# Nanobody variants against thioredoxin

The target is thioredoxin: MSVIEIKTKSDFDTLIKKTPFVAVQAHATWCGPCKAISPMFNKHAASLAIENTYAFARFDTDEVPDLAQEFGIRSIPAFFLFENGEKTSNLSGANPPALKKAVESLSEKAKAEGGKISTNEEF

The starting nanobody, numbered sequentially, is: QLQLVESGGGLVQAGGSMRLSCAASGSSYTIYGGWHRQAPGKQRELVAAILPDGTYYDDSVKGRFTISRDNTKNTVYLQMNSLKVEDTAVYYCARATNENAAYEYWGQGTQVTVSS

In silico complex, binder last:
Amino acid sequence: MSVIEIKTKSDFDTLIKKTPFVAVQAHATWCGPCKAISPMFNKHAASLAIENTYAFARFDTDEVPDLAQEFGIRSIPAFFLFENGEKTSNLSGANPPALKKAVESLSEKAKAEGGKISTNEEF
Amino acid sequence: QLQLVESGGGLVQAGGSMRLSCAASGSSYTIYGGWHRQAPGKQRELVAAILPDGTYYDDSVKGRFTISRDNTKNTVYLQMNSLKVEDTAVYYCARATNENAAYEYWGQGTQVTVSS
Repeated sequence: MSVIEIKTKSDFDTLIKKTPFVAVQAHATWCGPCKAISPMFNKHAASLAIENTYAFARFDTDEVPDLAQEFGIRSIPAFFLFENGEKTSNLSGANPPALKKAVESLSEKAKAEGGKISTNEEF
Repeated sequence: QLQLVESGGGLVQAGGSMRLSCAASGSSYTIYGGWHRQAPGKQRELVAAILPDGTYYDDSVKGRFTISRDNTKNTVYLQMNSLKVEDTAVYYCARATNENAAYEYWGQGTQVTVSS
């Protein structure tokens, strides 16, 4: 699955209400480190995203400044992890090992919750 | 805390090659290295970047430029081949440390001039 482009704060609010787990990248077109790490974020989305359960999203801080202010962004790239609409962690800067660890840890939670939500209480 | 020393610039004929170096001094290794350039009257643009797991190149330099790193020297290189007059610019190195990957340190810039 591909990374969702957030164009408005309303798009973001809708996404986190509908999706139990969300990883968000904040970036800008002028940002060198953003351009360097974005392909890795895209690869994580392709391998880890789960339809209706775990989404990967990106927004441009210049295009969506109200969302950037809400996140308290002081530097980019920045990454924010959401669980059931609540921000549970964040990362700053282009750090591939840290990004990988964070999104994979959330993936393990998403797989566990997906199983629980979809079962007929067979336990 | 991190000081960058750029070297390797100068004058070169079109079709030639040149290697830029960006040595970082200080106690911290860098996780990010990038090369930017600014031609007269133009905005600074990212040319190439390197992270532990990959590289980025601007379309205008793909196949001609190669970014690399030597972690033992804390140095990032830009190998520039098949140089064109359009590559004439001041080249700036940008680095970020592992401890604060959100903050970029910048070099003073080195002039690259490609003559026809």

None of these binders has been made or tested; all structures and binding effects are computed predictions.

## Step 1: I31->Y and A101->P

The variant with I31->Y and A101->P shows reduced predicted binding. It places an aromatic ring in the binder's CDR1 and a rigid proline in CDR3. Neither it nor the start docks reliably, so contacts cannot explain the difference. The start remains the incumbent, the best design so far.

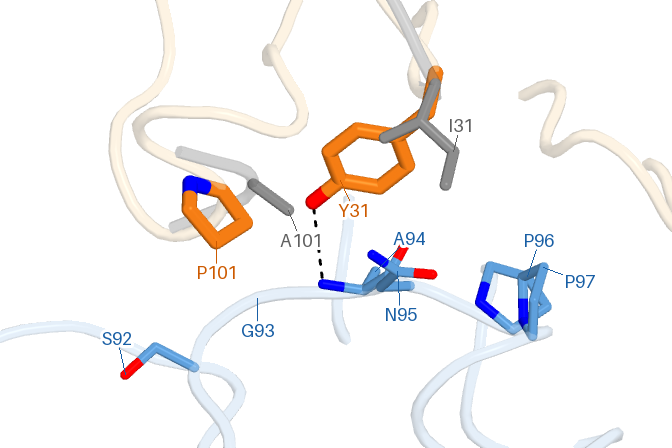
I31->Y and A101->P near target S92 to P97, with old side chains gray, new ones orange and target residues blue. Each close-up shows one of several predicted models, with close polar atoms joined by dashes; some don't hold up in repeat predictions, and the text doesn't count them.

## Step 2: Y32->S and A102->S

With Y32->S and A102->S, predicted affinity falls. CDR1 loses a ring and CDR3 gains a hydroxyl, but the binder still has no dependable placement from which to infer a cause. Neither replacement is kept.

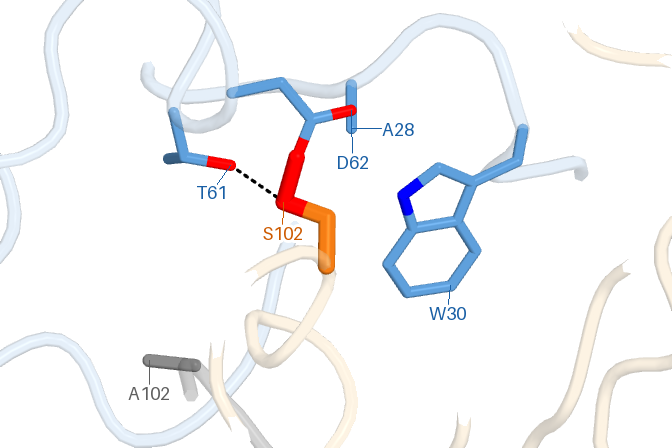
A102->S near target A28, W30, T61 and D62, with the old binder overlaid on the new pose.

## Step 3: N98->Y

There is reason to expect that N98->Y strengthens binding. The binder now adopts a defined position, although its new CDR3 tyrosine makes no persistent contact with the target. The benefit may be indirect, perhaps through loop shape. This variant becomes the incumbent.

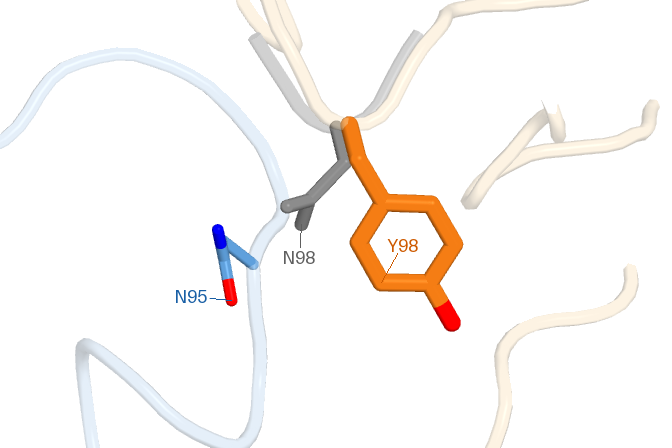
N98->Y beside target N95.

## Step 4: P52->I

The P52->I variant shows weaker modelled binding. In CDR2, proline rests against target P96, whereas isoleucine meets target P97. Binder I31 also loses target P96, and binder A102 loses target S92, suggesting a shift that spreads across the interface. The proline stays.

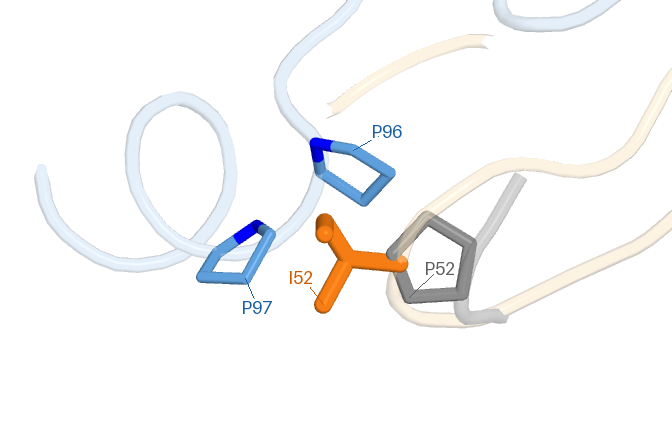
P52->I beside target P96 and P97.

## Step 5: I31->Y and L51->H

When I31->Y and L51->H are introduced, predicted affinity falls sharply. In the incumbent, I31 lies against target N95 and P96, while L51 of CDR2 occupies a hydrophobic patch formed by target A36, I37, M40, A94 and P96. The variant has no reliable placement and is dropped. Polar histidine plausibly suits that patch poorly, though the tyrosine may contribute.

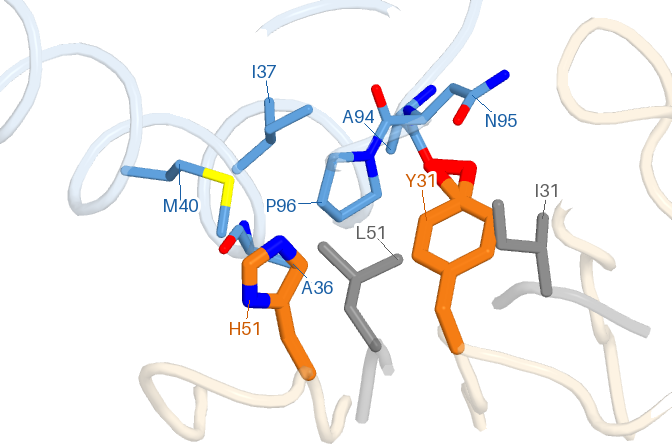
I31->Y and L51->H among target A36, I37, M40 and A94 to P96.

## Step 6: Y29->F and G54->T

Y29->F and G54->T are expected to strengthen binding. Binder position 29, in CDR1, holds no lasting contact with either ring. In CDR2, G54 only grazes target M40, while threonine packs against it and binder L51 gives up that contact. Threonine's methyl group may suit the nonpolar methionine, but the replacements are not tested separately. Both are carried forward.

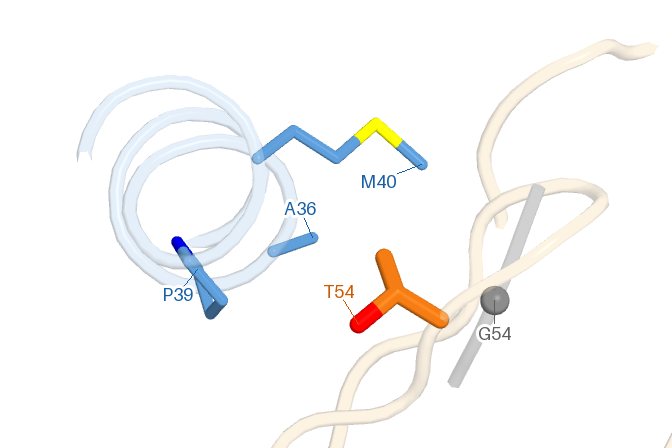
G54->T near target A36, P39 and M40.

## Step 7: L51->K and A102->T

The variant with L51->K and A102->T shows greatly reduced predicted binding. The incumbent's L51 contacts target A36, I37, A94 and P96, and its A102 contacts target S92; the variant docks uncertainly. Burying a charged lysine among nonpolar groups is probably costly, and branched threonine may add crowding. The incumbent stands.

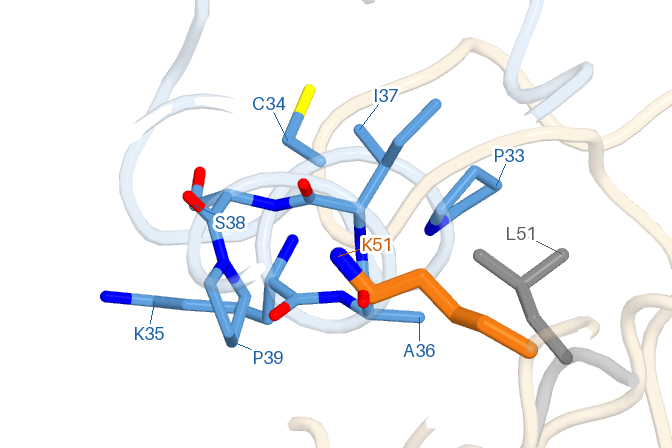
L51->K overlaid on the earlier pose, near target P33 to P39.

## Step 8: Y32->F and L51->Y

With Y32->F and L51->Y, computed affinity drops steeply. The incumbent's Y32 covers target G32, P33 and A36, next to the patch its L51 fills. The variant finds no settled position and is discarded. Tyrosine may be too bulky at 51, or the hydroxyl removed at 32 may matter.

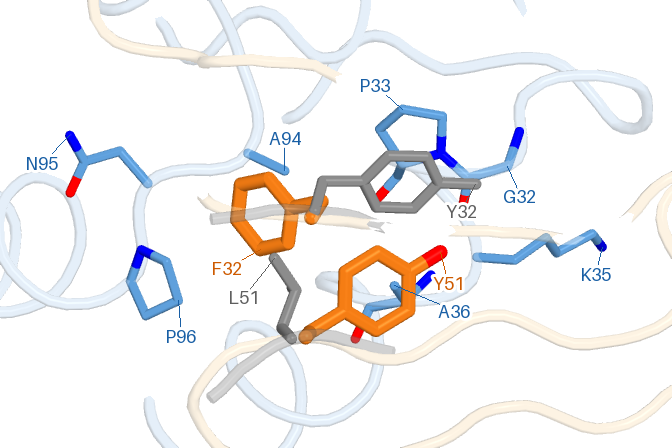
Y32->F and L51->Y overlaid on the earlier pose, near target G32, P33, A36, A94 and P96.

## Step 9: P52->Q and Y98->V

There is reason to expect that P52->Q and Y98->V make binding stronger. In this incumbent, P52 only brushes target P96, whereas the longer glutamine lies firmly against it. At binder position 98, a glancing contact with target N95 becomes a backbone hydrogen bond, so valine may help by positioning the main chain. Binder L51 regains target M40, while binder I31 loses target N95. Either replacement could account for the gain, and both join the incumbent.

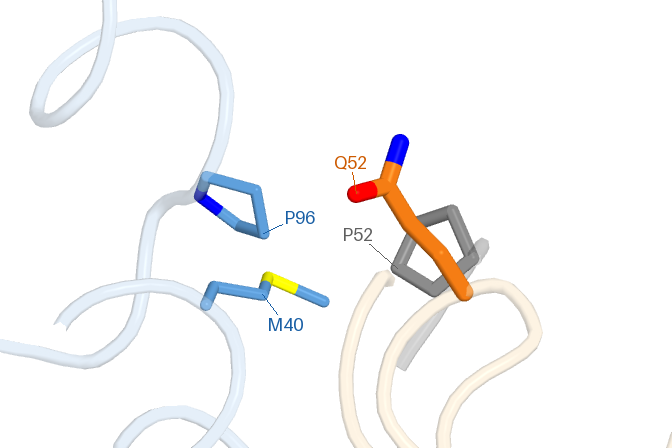
P52->Q near target M40 and P96.

## Step 10: Y32->N

The Y32->N variant shows much weaker predicted binding. The ring that covers target G32, P33 and A36 gives way to a short polar amide, and the binder no longer docks convincingly. Because this replacement comes alone, it suggests that these small helical residues need a broad packing surface. Tyrosine is retained.

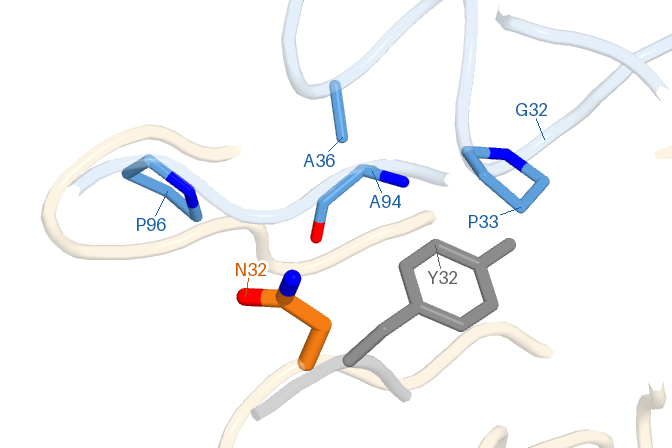
Y32->N overlaid on the earlier pose, near target G32, P33 and A36.

## Step 11: Q52->E and T54->Q

With Q52->E and T54->Q, predicted affinity rises. Glutamate preserves the contact with target P96. Binder T54 by now rests on target P39, and the longer glutamine spans both P39 and M40. That reach may explain the gain, although the new charge at 52 could also contribute. Both are carried forward.

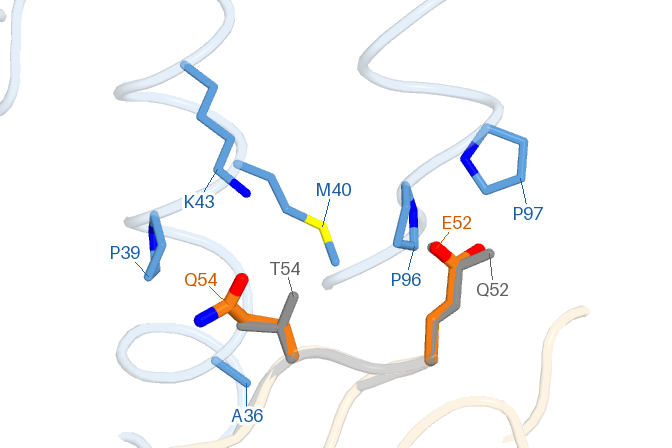
Q52->E and T54->Q near target P39, M40, K43 and P96.

## Step 12: I31->W and Y56->L

I31->W and Y56->L are expected to weaken binding greatly. Tryptophan keeps isoleucine's contact with target P96 and adds P97, while leucine in CDR2 meets target K35 just as tyrosine does. These contacts do not explain the loss, and touching more of the target evidently guarantees nothing. The incumbent is unchanged.

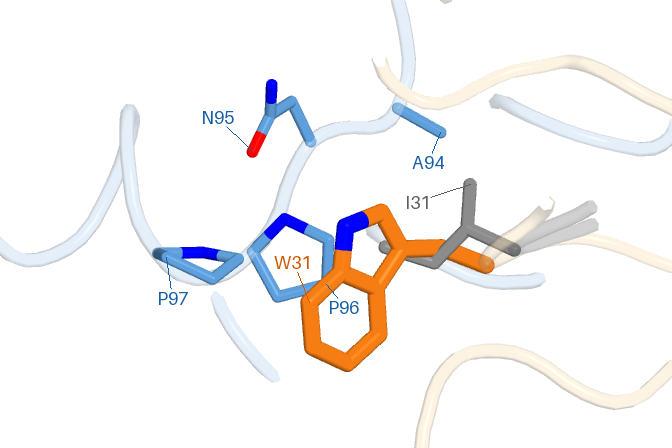
I31->W beside target A94 to P97.

## Step 13: Y56->N and A102->G

The variant with Y56->N and A102->G shows far lower predicted affinity. Asparagine scarcely reaches target K35, against which tyrosine packs. Glycine trades alanine's firm contact with target S92 for faint ones with S75, S92 and G93. Both side chains shrink, so lost packing is a reasonable explanation. Neither is adopted.

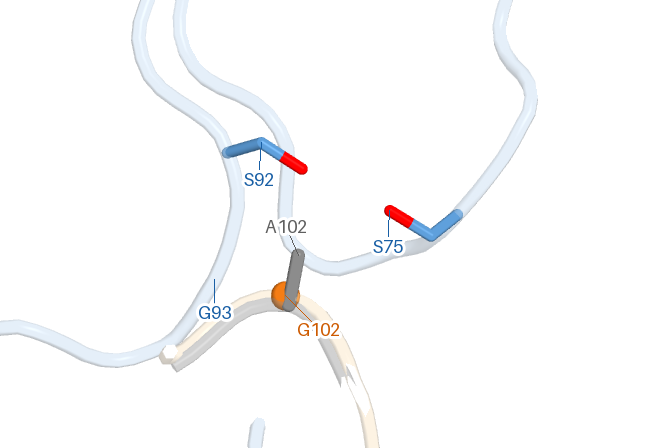
A102->G near target S75, S92 and G93.

## Step 14: Y32->F and L51->F

When the binder carries Y32->F and L51->F, modelled affinity falls sharply. The incumbent's packing around target A36, to which both positions contribute, gives way to an uncertain arrangement. Phenylalanine keeps position 51 hydrophobic, so shape may matter there too, but the missing hydroxyl at 32 again confounds the reading. The pair is rejected.

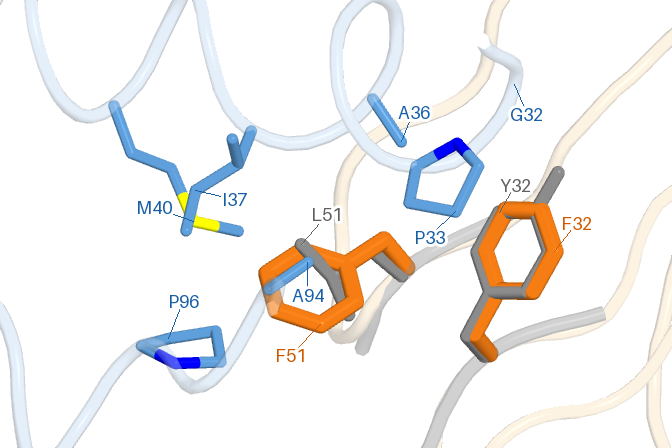
Y32->F and L51->F overlaid on the earlier pose, near target P33, A36, I37, M40 and P96.

## Step 15: L51->P and Y56->R

There is reason to expect that L51->P and Y56->R make binding much weaker. The incumbent uses these positions to hold the hydrophobic patch and target K35, whereas the variant cannot be placed reliably. Proline may distort CDR2 and underfill the patch, and arginine may repel the lysine. The incumbent remains.

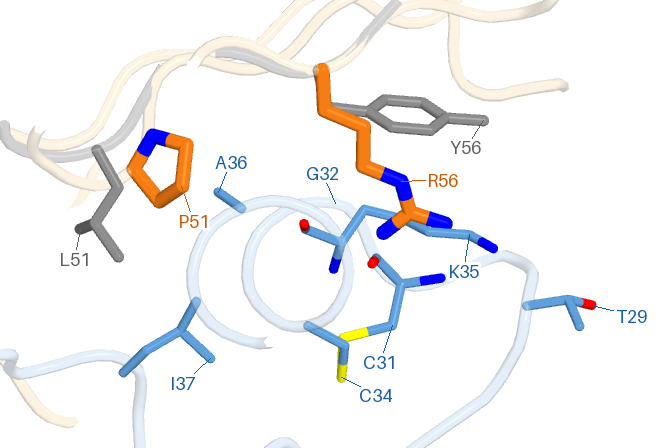
L51->P and Y56->R overlaid on the earlier pose, near target G32, K35, A36 and I37.

## Step 16: Y32->F and A101->L

The variant with Y32->F and A101->L shows greatly reduced computed binding. The incumbent's A101 fits against the target loop of G93, A94 and N95; the variant lacks a clear binding mode and is set aside. Leucine may crowd that loop, though every variant with F32 fares badly, so the lost hydroxyl remains suspect.

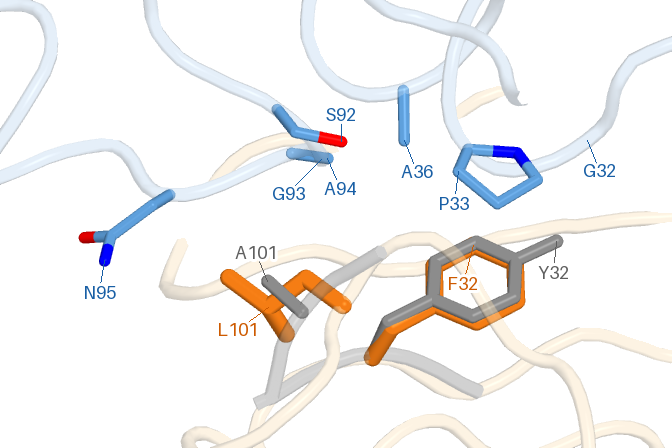
Y32->F and A101->L near target G32, P33, A36 and S92 to N95.

## Step 17: A49->Q

With A49->Q, predicted affinity drops steeply. This CDR2 alanine lightly touches target G32 and A36, and with glutamine the docking becomes unreliable. The site probably has little room for a longer, polar side chain. Alanine stays.

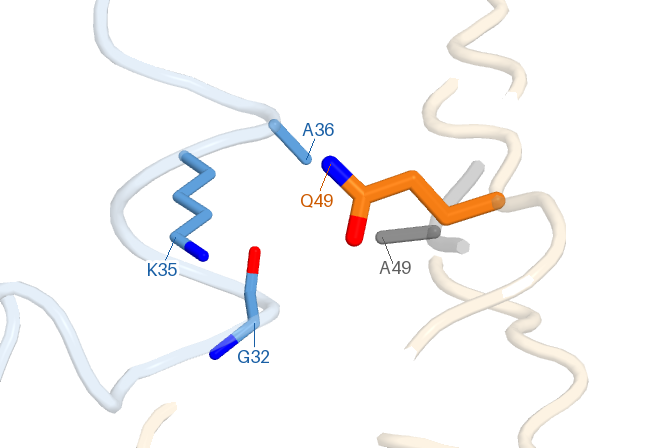
A49->Q near target G32, K35 and A36.

## The design with Y29->F, P52->E, G54->Q and N98->V

The best design is the incumbent from step 11: QLQLVESGGGLVQAGGSMRLSCAASGSSFTIYGGWHRQAPGKQRELVAAILEDQTYYDDSVKGRFTISRDNTKNTVYLQMNSLKVEDTAVYYCARATVENAAYEYWGQGTQVTVSS

It is predicted to bind far better than the start, with a confidently modelled interface.

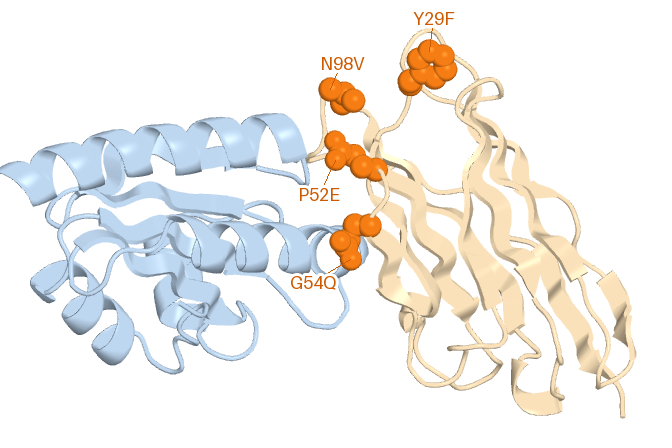
The final complex, with thioredoxin pale blue, the binder pale orange and side chains that differ from the start as orange spheres.

## What thioredoxin wants from a binder

The predictions favor close packing against the target's helical stretch from G32 to M40 and its segment from S92 to P96. At the center, they favor binder tyrosine at 32 over target G32, P33 and A36, and leucine at 51 in the hydrophobic patch.

Around these, binder I31 and E52 meet target P96, and binder Q54 spans target P39 and M40; long polar side chains appear to suit 52 and 54. Binder Y56 lays an aromatic side chain against target K35, while small alanines at 101 and 102 fit target S92 to N95. Valine at binder 98 accompanies a predicted gain, possibly through the backbone. Framework L46 contacts target G32 and K35, and binder E104 contacts target P33, though neither is varied.

Single replacements argue against asparagine at binder 32, glutamine at 49 and isoleucine at 52. Paired replacements, whose effects cannot be separated, also caution against removing the hydroxyl at 32, replacing L51 or Y56, placing large rings at 31, and changing the alanines at 101 and 102.